Redesigning a nanobody against a helix-turn-helix DNA binding domain protein

Target sequence: MTPRAGDLVKVRDPFDRRRRIVARVDRVVRSQTAANVRDVLVLEGIDGTFGMRDVVEILGEPTHEETPAAFEALRVLWTASARQVAEHLNISISAARRQLKTLEGRGVVTSRRVTGYSDWGRMTTITEYMLTPAYAKAEVLETIPQMIDELGPYEARRAAMQYGITHEEYLTAKESKRWEDR

Starting nanobody (VHH): EVQLVESGGGLVQPGGSLRLSCAASGRISFFRSSGWYRQAPGKGRELVAGINRSGSDTGYADSVKGRFTISRDNAKNTLYLQMNSLRPEDTAVYYCAFSIRAILPVDEEDYNYWGQGTLVTVSS

In silico complex, binder last:
């Protein structure tokens, strides 16, 4: 079956063929060059485009009925504004904000005000939402070896600390890559 | 390990143009936004321009808006800054930086990785 917008897919990492990325399809776009025309995937929260041959698997519908979709959006995005969650889920900003406030009221999501640029280029204060560290920590721990590869060891540790990962937990996760031949 | 290499700096006359490049080596899949900072002699470092992973969101300091354009080529892992209508006050060391945050951060402590810098001198 051909991937469509909204599908959860497993794709090959273009920079490491032994790795897989799980993400939601943002859109399918027609890519044209002088030599060819093909459909490509834009994955939510992932830069670049993916060819149809990069798709390993289309995953089933992901969630329990009681979990707002904004929870899964933040698992993919890690941090996001209400607008970014709305765009990811293809829903209104007000609907995304309502889901985020429900999750925040349950202690699953936390927020902070950050200085950043809006999509029209103006510096402003934006509310940034993220999973409370306890809910995000296990996923971030599993990705520590990749973070080290991408960011370097010092910056990977600093990034991990934002999710409540202790120095000892970081060192243990760092060593786990050496025990698994992937 | 990711390394950032800036290039394209140099000496240029007022009104001239330069294009800075920042080539990233390694895997950058965790970087969700990126930008250019500059530091003039005796001044603090300031954000010049930022861009998210897809290129759909950009931001510019007021002092460069309309003159500078940030862009990225994800296939080449390269960040660009096109600088037009250069002025003497644009003289600075320019640094590229990457962040794991999806929102374009202004505060430099939210950027996770930095290049070594490239000097731009605008002088008659």
């Amino acid at each position: 079956m051909t991937p469509r917008a909204g599908d959860l897919v497993k794709v090959r990492d273009p920079f490491d063929r032994r790795r897989r990325i799980v993400a939601r399809v943002d859109r399918v776009v027609r890519s044209q060059t002088a030599a060819n025309v093909r459909d490509v995937l834009v994955l939510e929260g992932i830069d670049g485009t993916f060819g149809m041959r990069d798709v390993v698997e289309i995953l089933g519908e992901p969630t329990h009925e009681e979990t707002p979709a904004a929870f899964e959006a933040l698992r993919v995005l890690w941090t996001a504004s209400a607008r970014q969650v709305a765009e990811h889920l293809n829903i209104s900003i007000s609907a995304a904000r309502r889901q985020l406030k429900t999750l925040e009221g349950r202690g699953v999501v936390t927020s902070r005000r950050v200085t950043g640029y809006s999509d029209w280029g103006r510096m402003t204060t934006i509310t940034e939402y993220m999973l409370t560290p306890a809910y995000a920590k296990a996923e971030v721990l599993e990705t520590i070896p990749q973070m080290i590869d991408e960011l370097g060891p010092y910056e990977a540790r600093r990034a991990a600390m934002q999710y409540g990962i202790t120095h000892e937990e970081y060192l243990t996760a760092k060593e786990s890559k050496r025990w698994e031949d992937r | 390990e990711v390394q950032l290499v800036e290039s394209g700096g140099g000496l240029v006359q007022p009104g001239g143009s330069l294009r800075l490049s920042c080539a990233a080596s390694g895997r950058i899949s965790f970087f969700r936004s990126s930008g250019w900072y500059r530091q003039a002699p005796g001044k603090g470092r300031e954000l010049v321009a930022g861009i998210n992973r897809s290129g759909s969101d950009t931001g510019y300091a007021d002092s460069v808006k309309g003159r500078f354009t940030i862009s990225r080529d994800n296939a080449k892992n390269t960040l660009y800054l096109q600088m037009n209508s250069l002025r003497p006050e644009d003289t600075a060391v320019y640094y590229c930086a990457f962040s794991i945050r999806a929102i374009l951060p202004v505060d430099e402590e939210d950027y996770n990785y930095w290049g070594q810098g490239t000097l731009v001198t605008v002088s008659s």

The site combined helices, strands and loops of the target. The nanobody's CDR1 lay against the target's Trp78 and a helical patch from Thr143 to Leu151. CDR3 reached the target's Thr79 to Ser81 and the strands bearing Arg112, Val114, Tyr117 and Glu128, while CDR2 sat near Arg83 and Asp119. Numbering is sequential along each chain, rather than by an antibody scheme. All structures and binding effects here were computed, and none was measured. Each round changed the best binder so far, called the parent sequence.

The first round combined G59K in CDR2 with A102G and P105S in CDR3. Gly59 had grazed the target's Tyr117 and Gly121, the Ala102 backbone had hydrogen bonded to target Thr79, and Pro105 had brushed target Thr115. Predicted recognition of the target was far better, and all three changes entered the parent sequence. Lys59 lay along the target's Tyr117 and Ser118 and formed a salt bridge with Asp119, while the Gly102 backbone bonded to both Thr79 and Gln84. Ser105 made only light contact. The framework gained contacts with target Tyr117 and Gly121, although binder Asp57 lost its salt bridge to Arg83. The new charge pair and a closer-fitting loop were both plausible causes, but their contributions could not be separated.

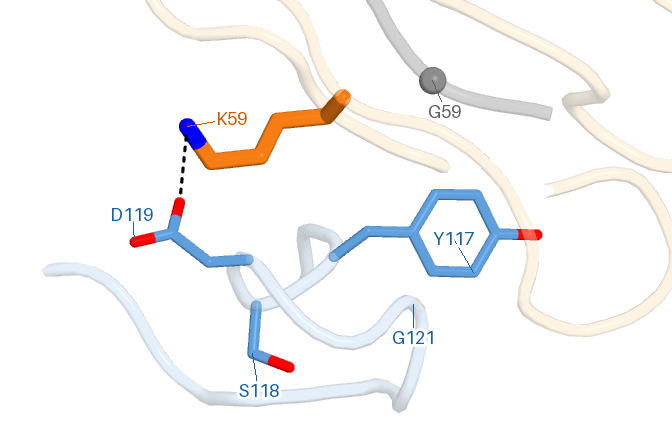
G59K near the target's Tyr117, Ser118, Asp119 and Gly121, with the old side chain in gray, the new one in orange and target residues in blue. Here and below, any dashes link polar atoms that lie close in one sampled model; a bond that most other predictions lack is treated as absent in the text.

Round two tried D110R, replacing a CDR3 aspartate that formed a salt bridge with the target's Arg112. The computed verdict was strongly detrimental, and the parent was kept. No reliable bound structure emerged. The change probably traded an attraction for a repulsion, in a region that already held the binder's own positive Arg101.

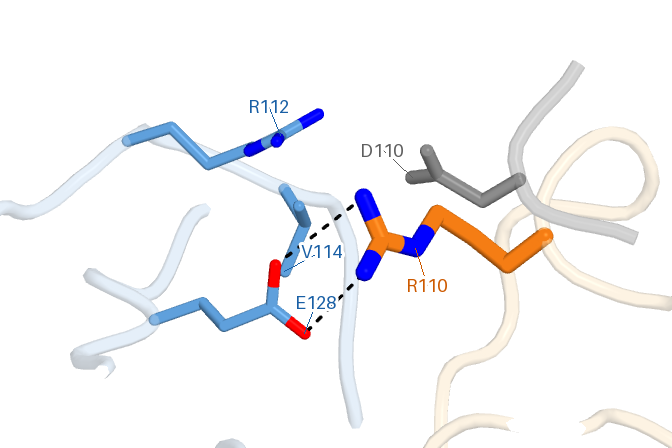
D110R with the target's Arg112, Val114 and Glu128.

Round three made R32Y, G102L and L104R. In CDR1, Arg32 had hydrogen bonded to the backbone of target Leu77 and leaned on Trp78. Gly102 had bonded to target Thr79 and Gln84, and Leu104 had skimmed Thr115 to Tyr117. Adding these changes was expected to make binding much weaker, so they were dropped. The complex could not be modelled with confidence. A leucine might have crowded the close backbone approach at 102, though either other change could have been responsible.

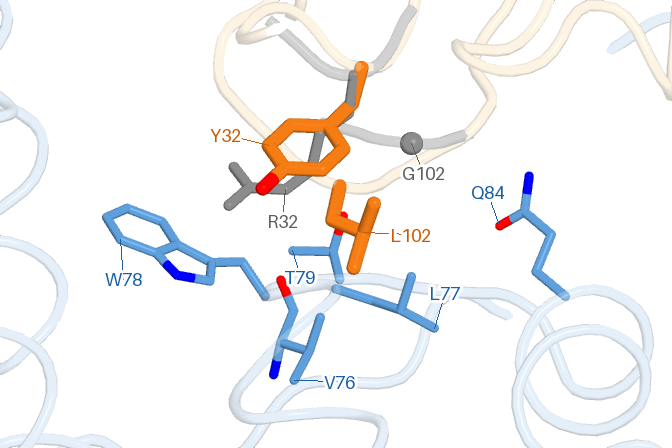
R32Y and G102L laid onto the parent's pose, near the target's Leu77, Trp78, Thr79 and Gln84.

Round four tested I103R. This CDR3 isoleucine had nestled among the target's Ala80, Ser81, Val114, Ile126 and Glu128. Predicted binding worsened sharply, with no dependable placement of the binder, and the parent stood. Despite Glu128, much of this pocket was nonpolar, and it likely could not accommodate a long, charged side chain.

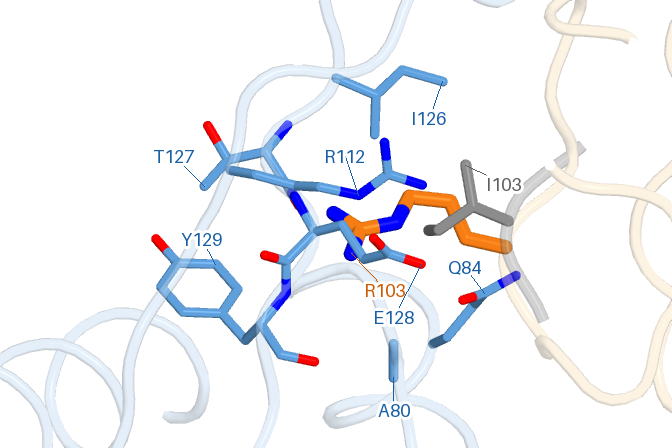
I103R laid onto the parent's pose, among the target's Ala80, Arg112, Ile126 and Glu128.

Round five brought F30M to CDR1, where phenylalanine had rested against the target's Trp78, Thr143, Gln146, Met147 and Glu150. The modelled effect on binding was neutral, and the change was not kept. Methionine retained those contacts except Thr143, along with the backbone hydrogen bond to Glu150. The patch apparently accepted a sizeable hydrophobic side chain with or without a ring.

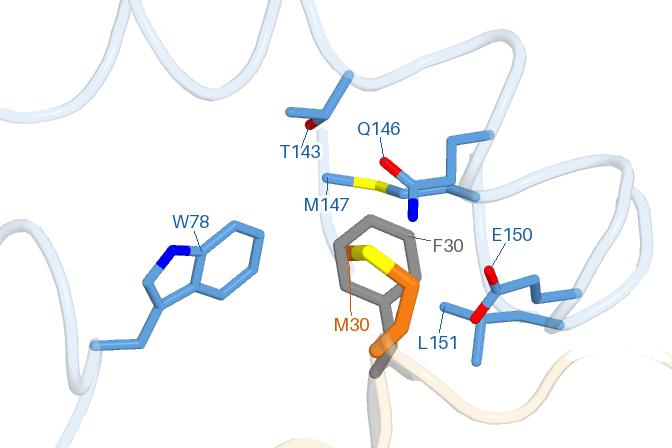
F30M against the target's Trp78, Thr143, Gln146, Met147 and Glu150.

Round six made S54A, at a CDR2 position without any persistent target contact. With this change, the binder was predicted to bind about equally well, and the parent stayed. Alanine made no lasting contact either, so the hydroxyl seemed dispensable. Elsewhere, binder Ile100 lost touch with target Leu151, at no evident cost.

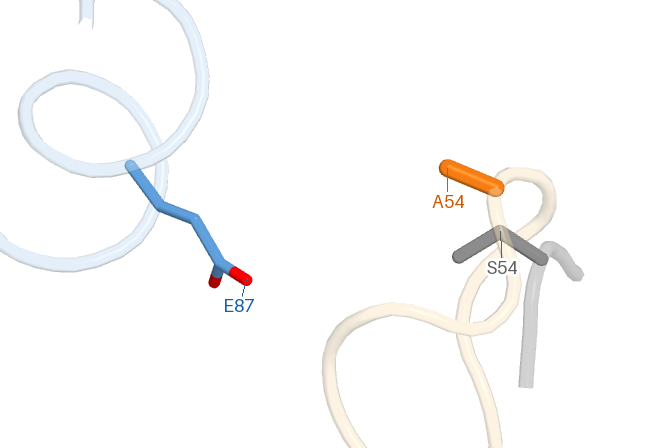
S54A with the target's Glu87.

Round seven tried R32N, removing the arginine that met the target's Leu77 backbone and Trp78. Predicted recognition was intact, and the parent was retained. The shorter asparagine only grazed those residues. Binder Asp57 picked up contact with Gln84, while Ile103 lost contact with Ala80. The arginine's hydrogen bond therefore appeared to contribute little.

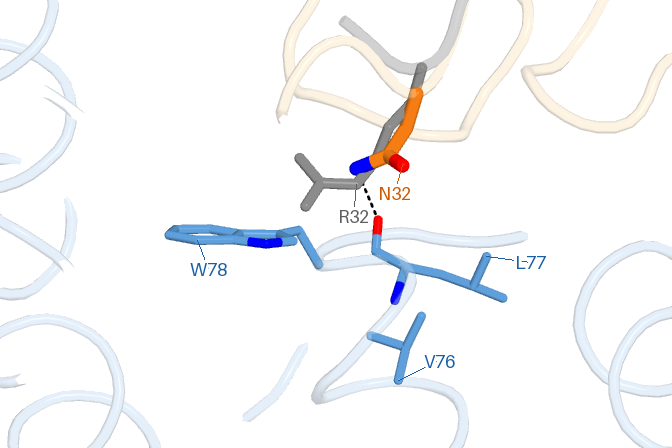
R32N beside the target's Val76, Leu77 and Trp78.

Round eight tested D110G, again at the aspartate paired with target Arg112. The change was computed to be highly detrimental and was discarded. The binder found no convincing position on the target. Since glycine introduced no positive charge, losing the aspartate seemed costly in itself in this parent, although extra loop flexibility might also have mattered.

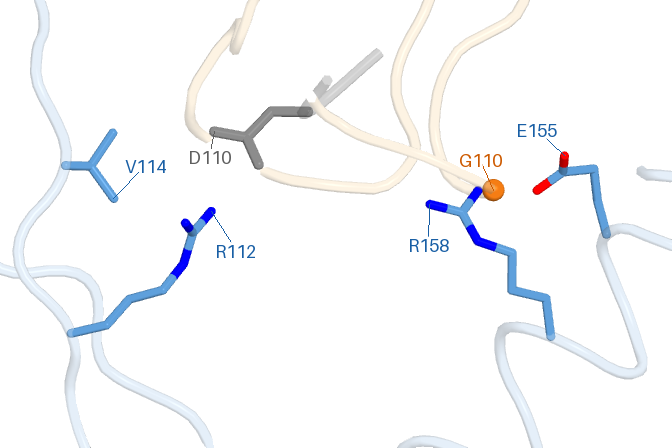
D110G laid onto the parent's pose, near the target's Arg112, Val114, Glu155 and Arg158.

Round nine made S105Y, where serine had only brushed the target's Val114 and Thr115. This addition was expected to weaken binding greatly, and it was not carried forward. No trustworthy complex was obtained, and the serine's sparse contacts did not explain the loss. Possibly a bulky ring disturbed the loop between binder Ile103 and Val106, both of which gripped the target.

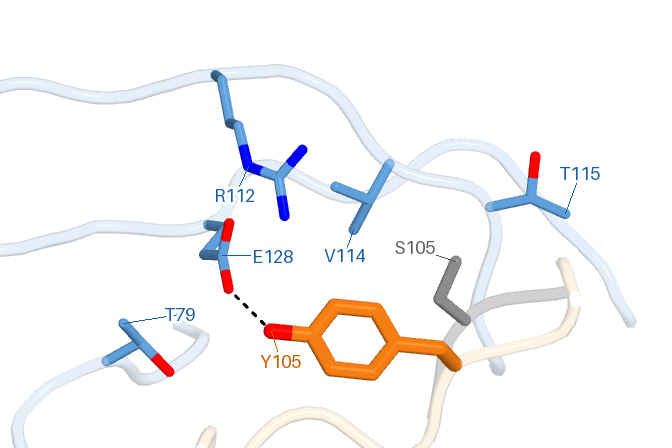
S105Y near the target's Arg112, Val114, Thr115 and Glu128.

Round ten tried I103V, shortening by one carbon the side chain held among the target's Ala80, Ser81, Val114, Ile126 and Glu128. Predicted binding improved, and valine joined the parent sequence. It touched the same residues as isoleucine. Binder Glu1 gained a backbone hydrogen bond with target Asp149 and contact with Leu151, and Asp57 met Gln84. The smaller branched side chain may have fitted the pocket more comfortably, letting the whole nanobody settle.

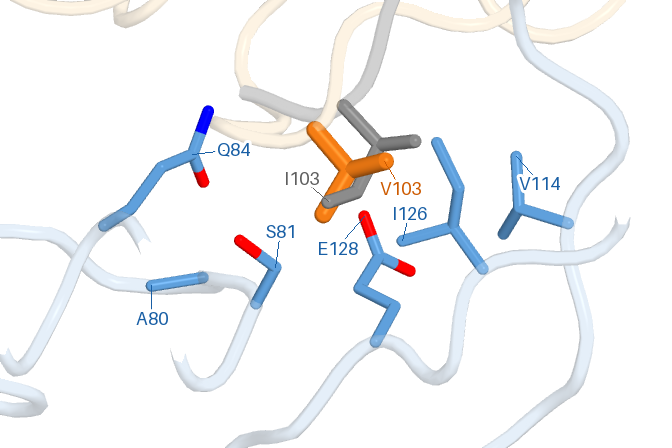
I103V among the target's Ala80, Ser81, Val114, Ile126 and Glu128.

Round eleven combined K59G, G102S and S105P. Lys59 had lain along the target's Tyr117 to Asp119, pairing with the aspartate despite nearby Arg83. Gly102 had bonded to target Thr79 and Gln84, and Ser105 had lightly met Val114 and Thr115. The modelled effect was very unfavorable, with no credible bound arrangement, so the parent remained. The set restored two starting residues and put a side chain back at 102. That supported the value of the first round's changes as a group, without singling one out.

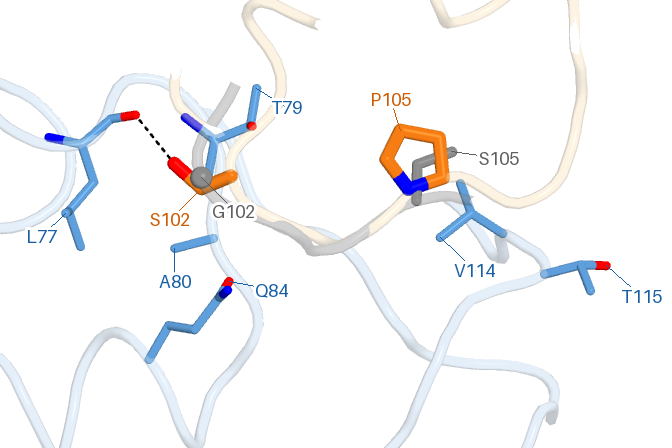
G102S and S105P near the target's Thr79, Gln84, Val114 and Thr115.

Round twelve applied D110R to the parent now carrying Val103, where Asp110 still paired with target Arg112. This variant was predicted to bind far worse and was set aside. This time the model did place Arg110, which formed a salt bridge with target Glu128 but sat close to Arg112. Binder Ser105 gained a hydrogen bond to the Thr115 backbone, while Glu1 and Val2 lost backbone bonds to Asp149 and Glu150. The new charge pair apparently could not offset the lost interactions and the crowding of positive charges.

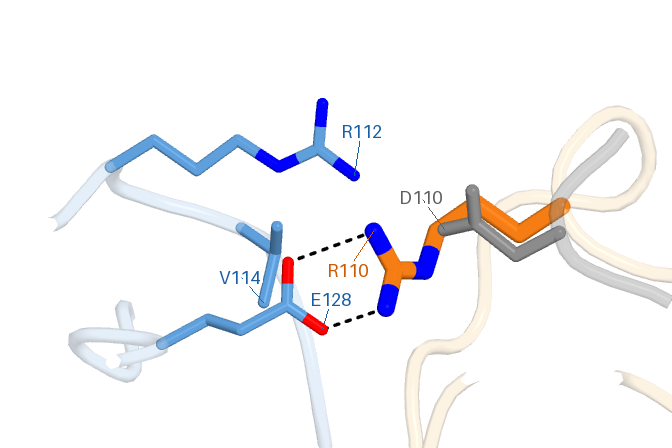
D110R with the target's Arg112, Val114 and Glu128.

Round thirteen made R27Y, D57K and S105N, one in each CDR. Arg27 had formed a salt bridge with target Asp149 and touched Glu150, Asp57 had hydrogen bonded to Gln84, and Ser105 had skimmed Val114 and Thr115. Computed recognition was much poorer, and the changes were dropped. The binding geometry was left uncertain. Losing the salt bridge, bringing another lysine toward target Arg83, or enlarging residue 105 could each have contributed.

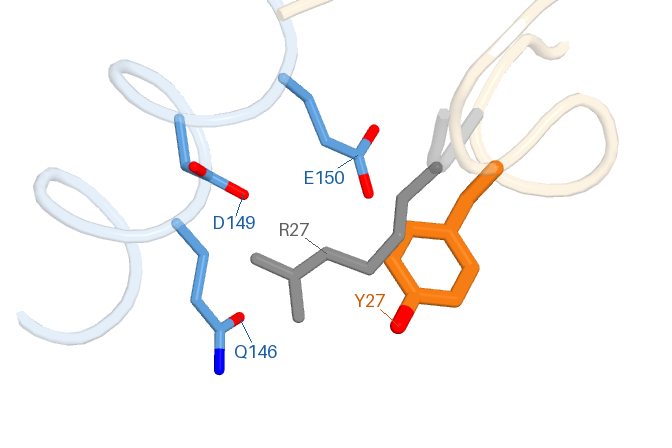
R27Y laid onto the parent's pose, beside the target's Gln146, Asp149 and Glu150.

Round fourteen tested Y113Q at the end of CDR3. The tyrosine had hydrogen bonded to the backbone of target Leu151 and pressed against Leu151 and Glu155. The predicted verdict was beneficial, and glutamine entered the parent sequence. It kept the hydrogen bond without the ring's packing. Binder Val2 gained contact with Glu150 and the Tyr111 backbone bonded to Arg158, while Arg101 lost some contact with Gln162. A slimmer hydrogen bond donor may have let neighboring residues approach the target's helices more closely.

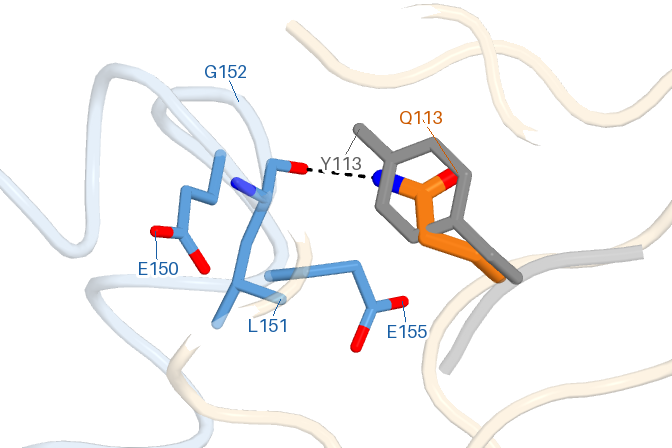
Y113Q near the target's Glu150, Leu151, Gly152 and Glu155.

Round fifteen combined R53S, R101H and D110R. Arg53 in CDR2 had no regular target contact. Arg101 had paired with target Glu128 and hydrogen bonded to Gln162 while lying close to Arg112, the partner of binder Asp110. Together the changes were expected to leave binding about the same, so the parent stayed. Ser53 remained out of contact, His101 hydrogen bonded to Arg112 and Gln162, and Arg110 touched Val114 and took over the Glu128 salt bridge, though still near Arg112. Since D110R alone had fared so badly, this suggested that the region tolerated one binder arginine but not two. R53S and the newer parent left that explanation unproven.

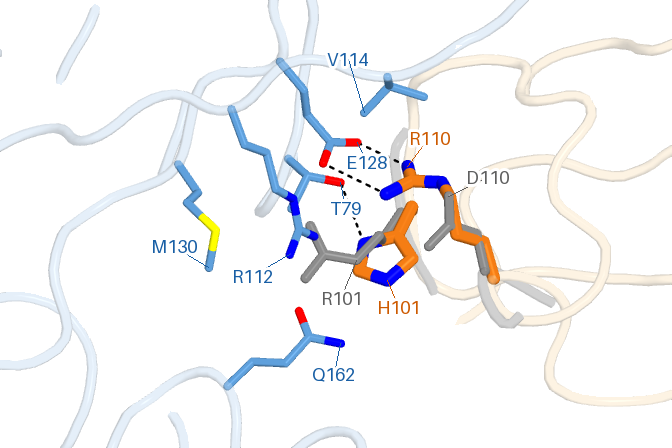
R101H and D110R near the target's Arg112, Val114, Glu128 and Gln162.

Round sixteen tried S105F, replacing the serine that grazed target Val114 and Thr115. Predicted binding worsened greatly, no reliable complex was found, and the parent was kept. Phenylalanine behaved like tyrosine, which pointed to the ring's bulk rather than the hydroxyl as the likely problem.

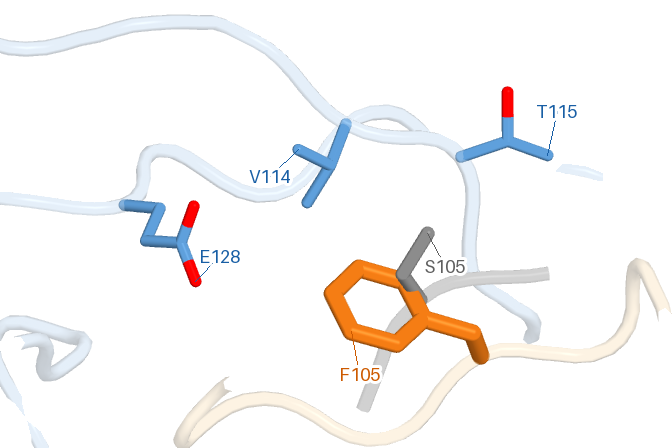
S105F near the target's Val114, Thr115 and Glu128.

The best design was the parent from round fourteen, carrying G59K, A102G, I103V, P105S and Y113Q. It had a confidently modelled interface and was predicted to bind far better than the starting nanobody.

Final sequence: EVQLVESGGGLVQPGGSLRLSCAASGRISFFRSSGWYRQAPGKGRELVAGINRSGSDTKYADSVKGRFTISRDNAKNTLYLQMNSLRPEDTAVYYCAFSIRGVLSVDEEDYNQWGQGTLVTVSS

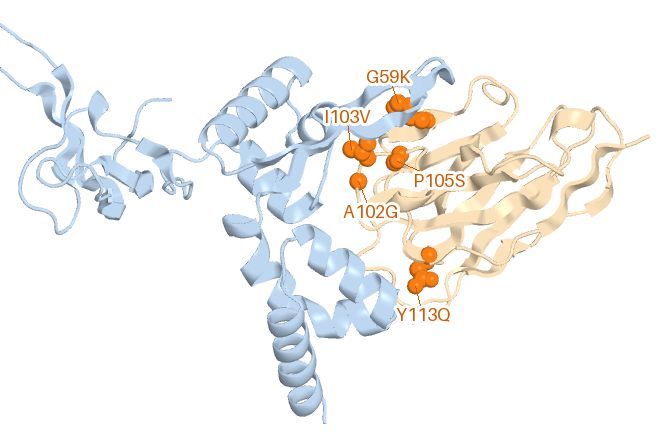
The whole final complex, with the target in pale blue, the binder in pale orange and side chains that differ from the start as orange spheres.

For this target, the predictions favored a compact CDR3 with a small branched hydrophobe at binder position 103, valine over isoleucine, in the pocket around target Val114 and Ile126. They favored aspartate at 110 facing target Arg112, with arginine at 101 serving Glu128. Glutamine was preferred to tyrosine at 113, bonding to the target's Leu151 backbone. Lysine at 59 facing target Asp119, glycine at 102 and serine at 105 were favored as a set. Position 30 took either phenylalanine or methionine against target Trp78 and Met147, while positions 32 and 54 tolerated the smaller residues tried. The predictions argued against arginine at 103, aromatic rings at 105, and giving up Asp110 without compensating changes nearby.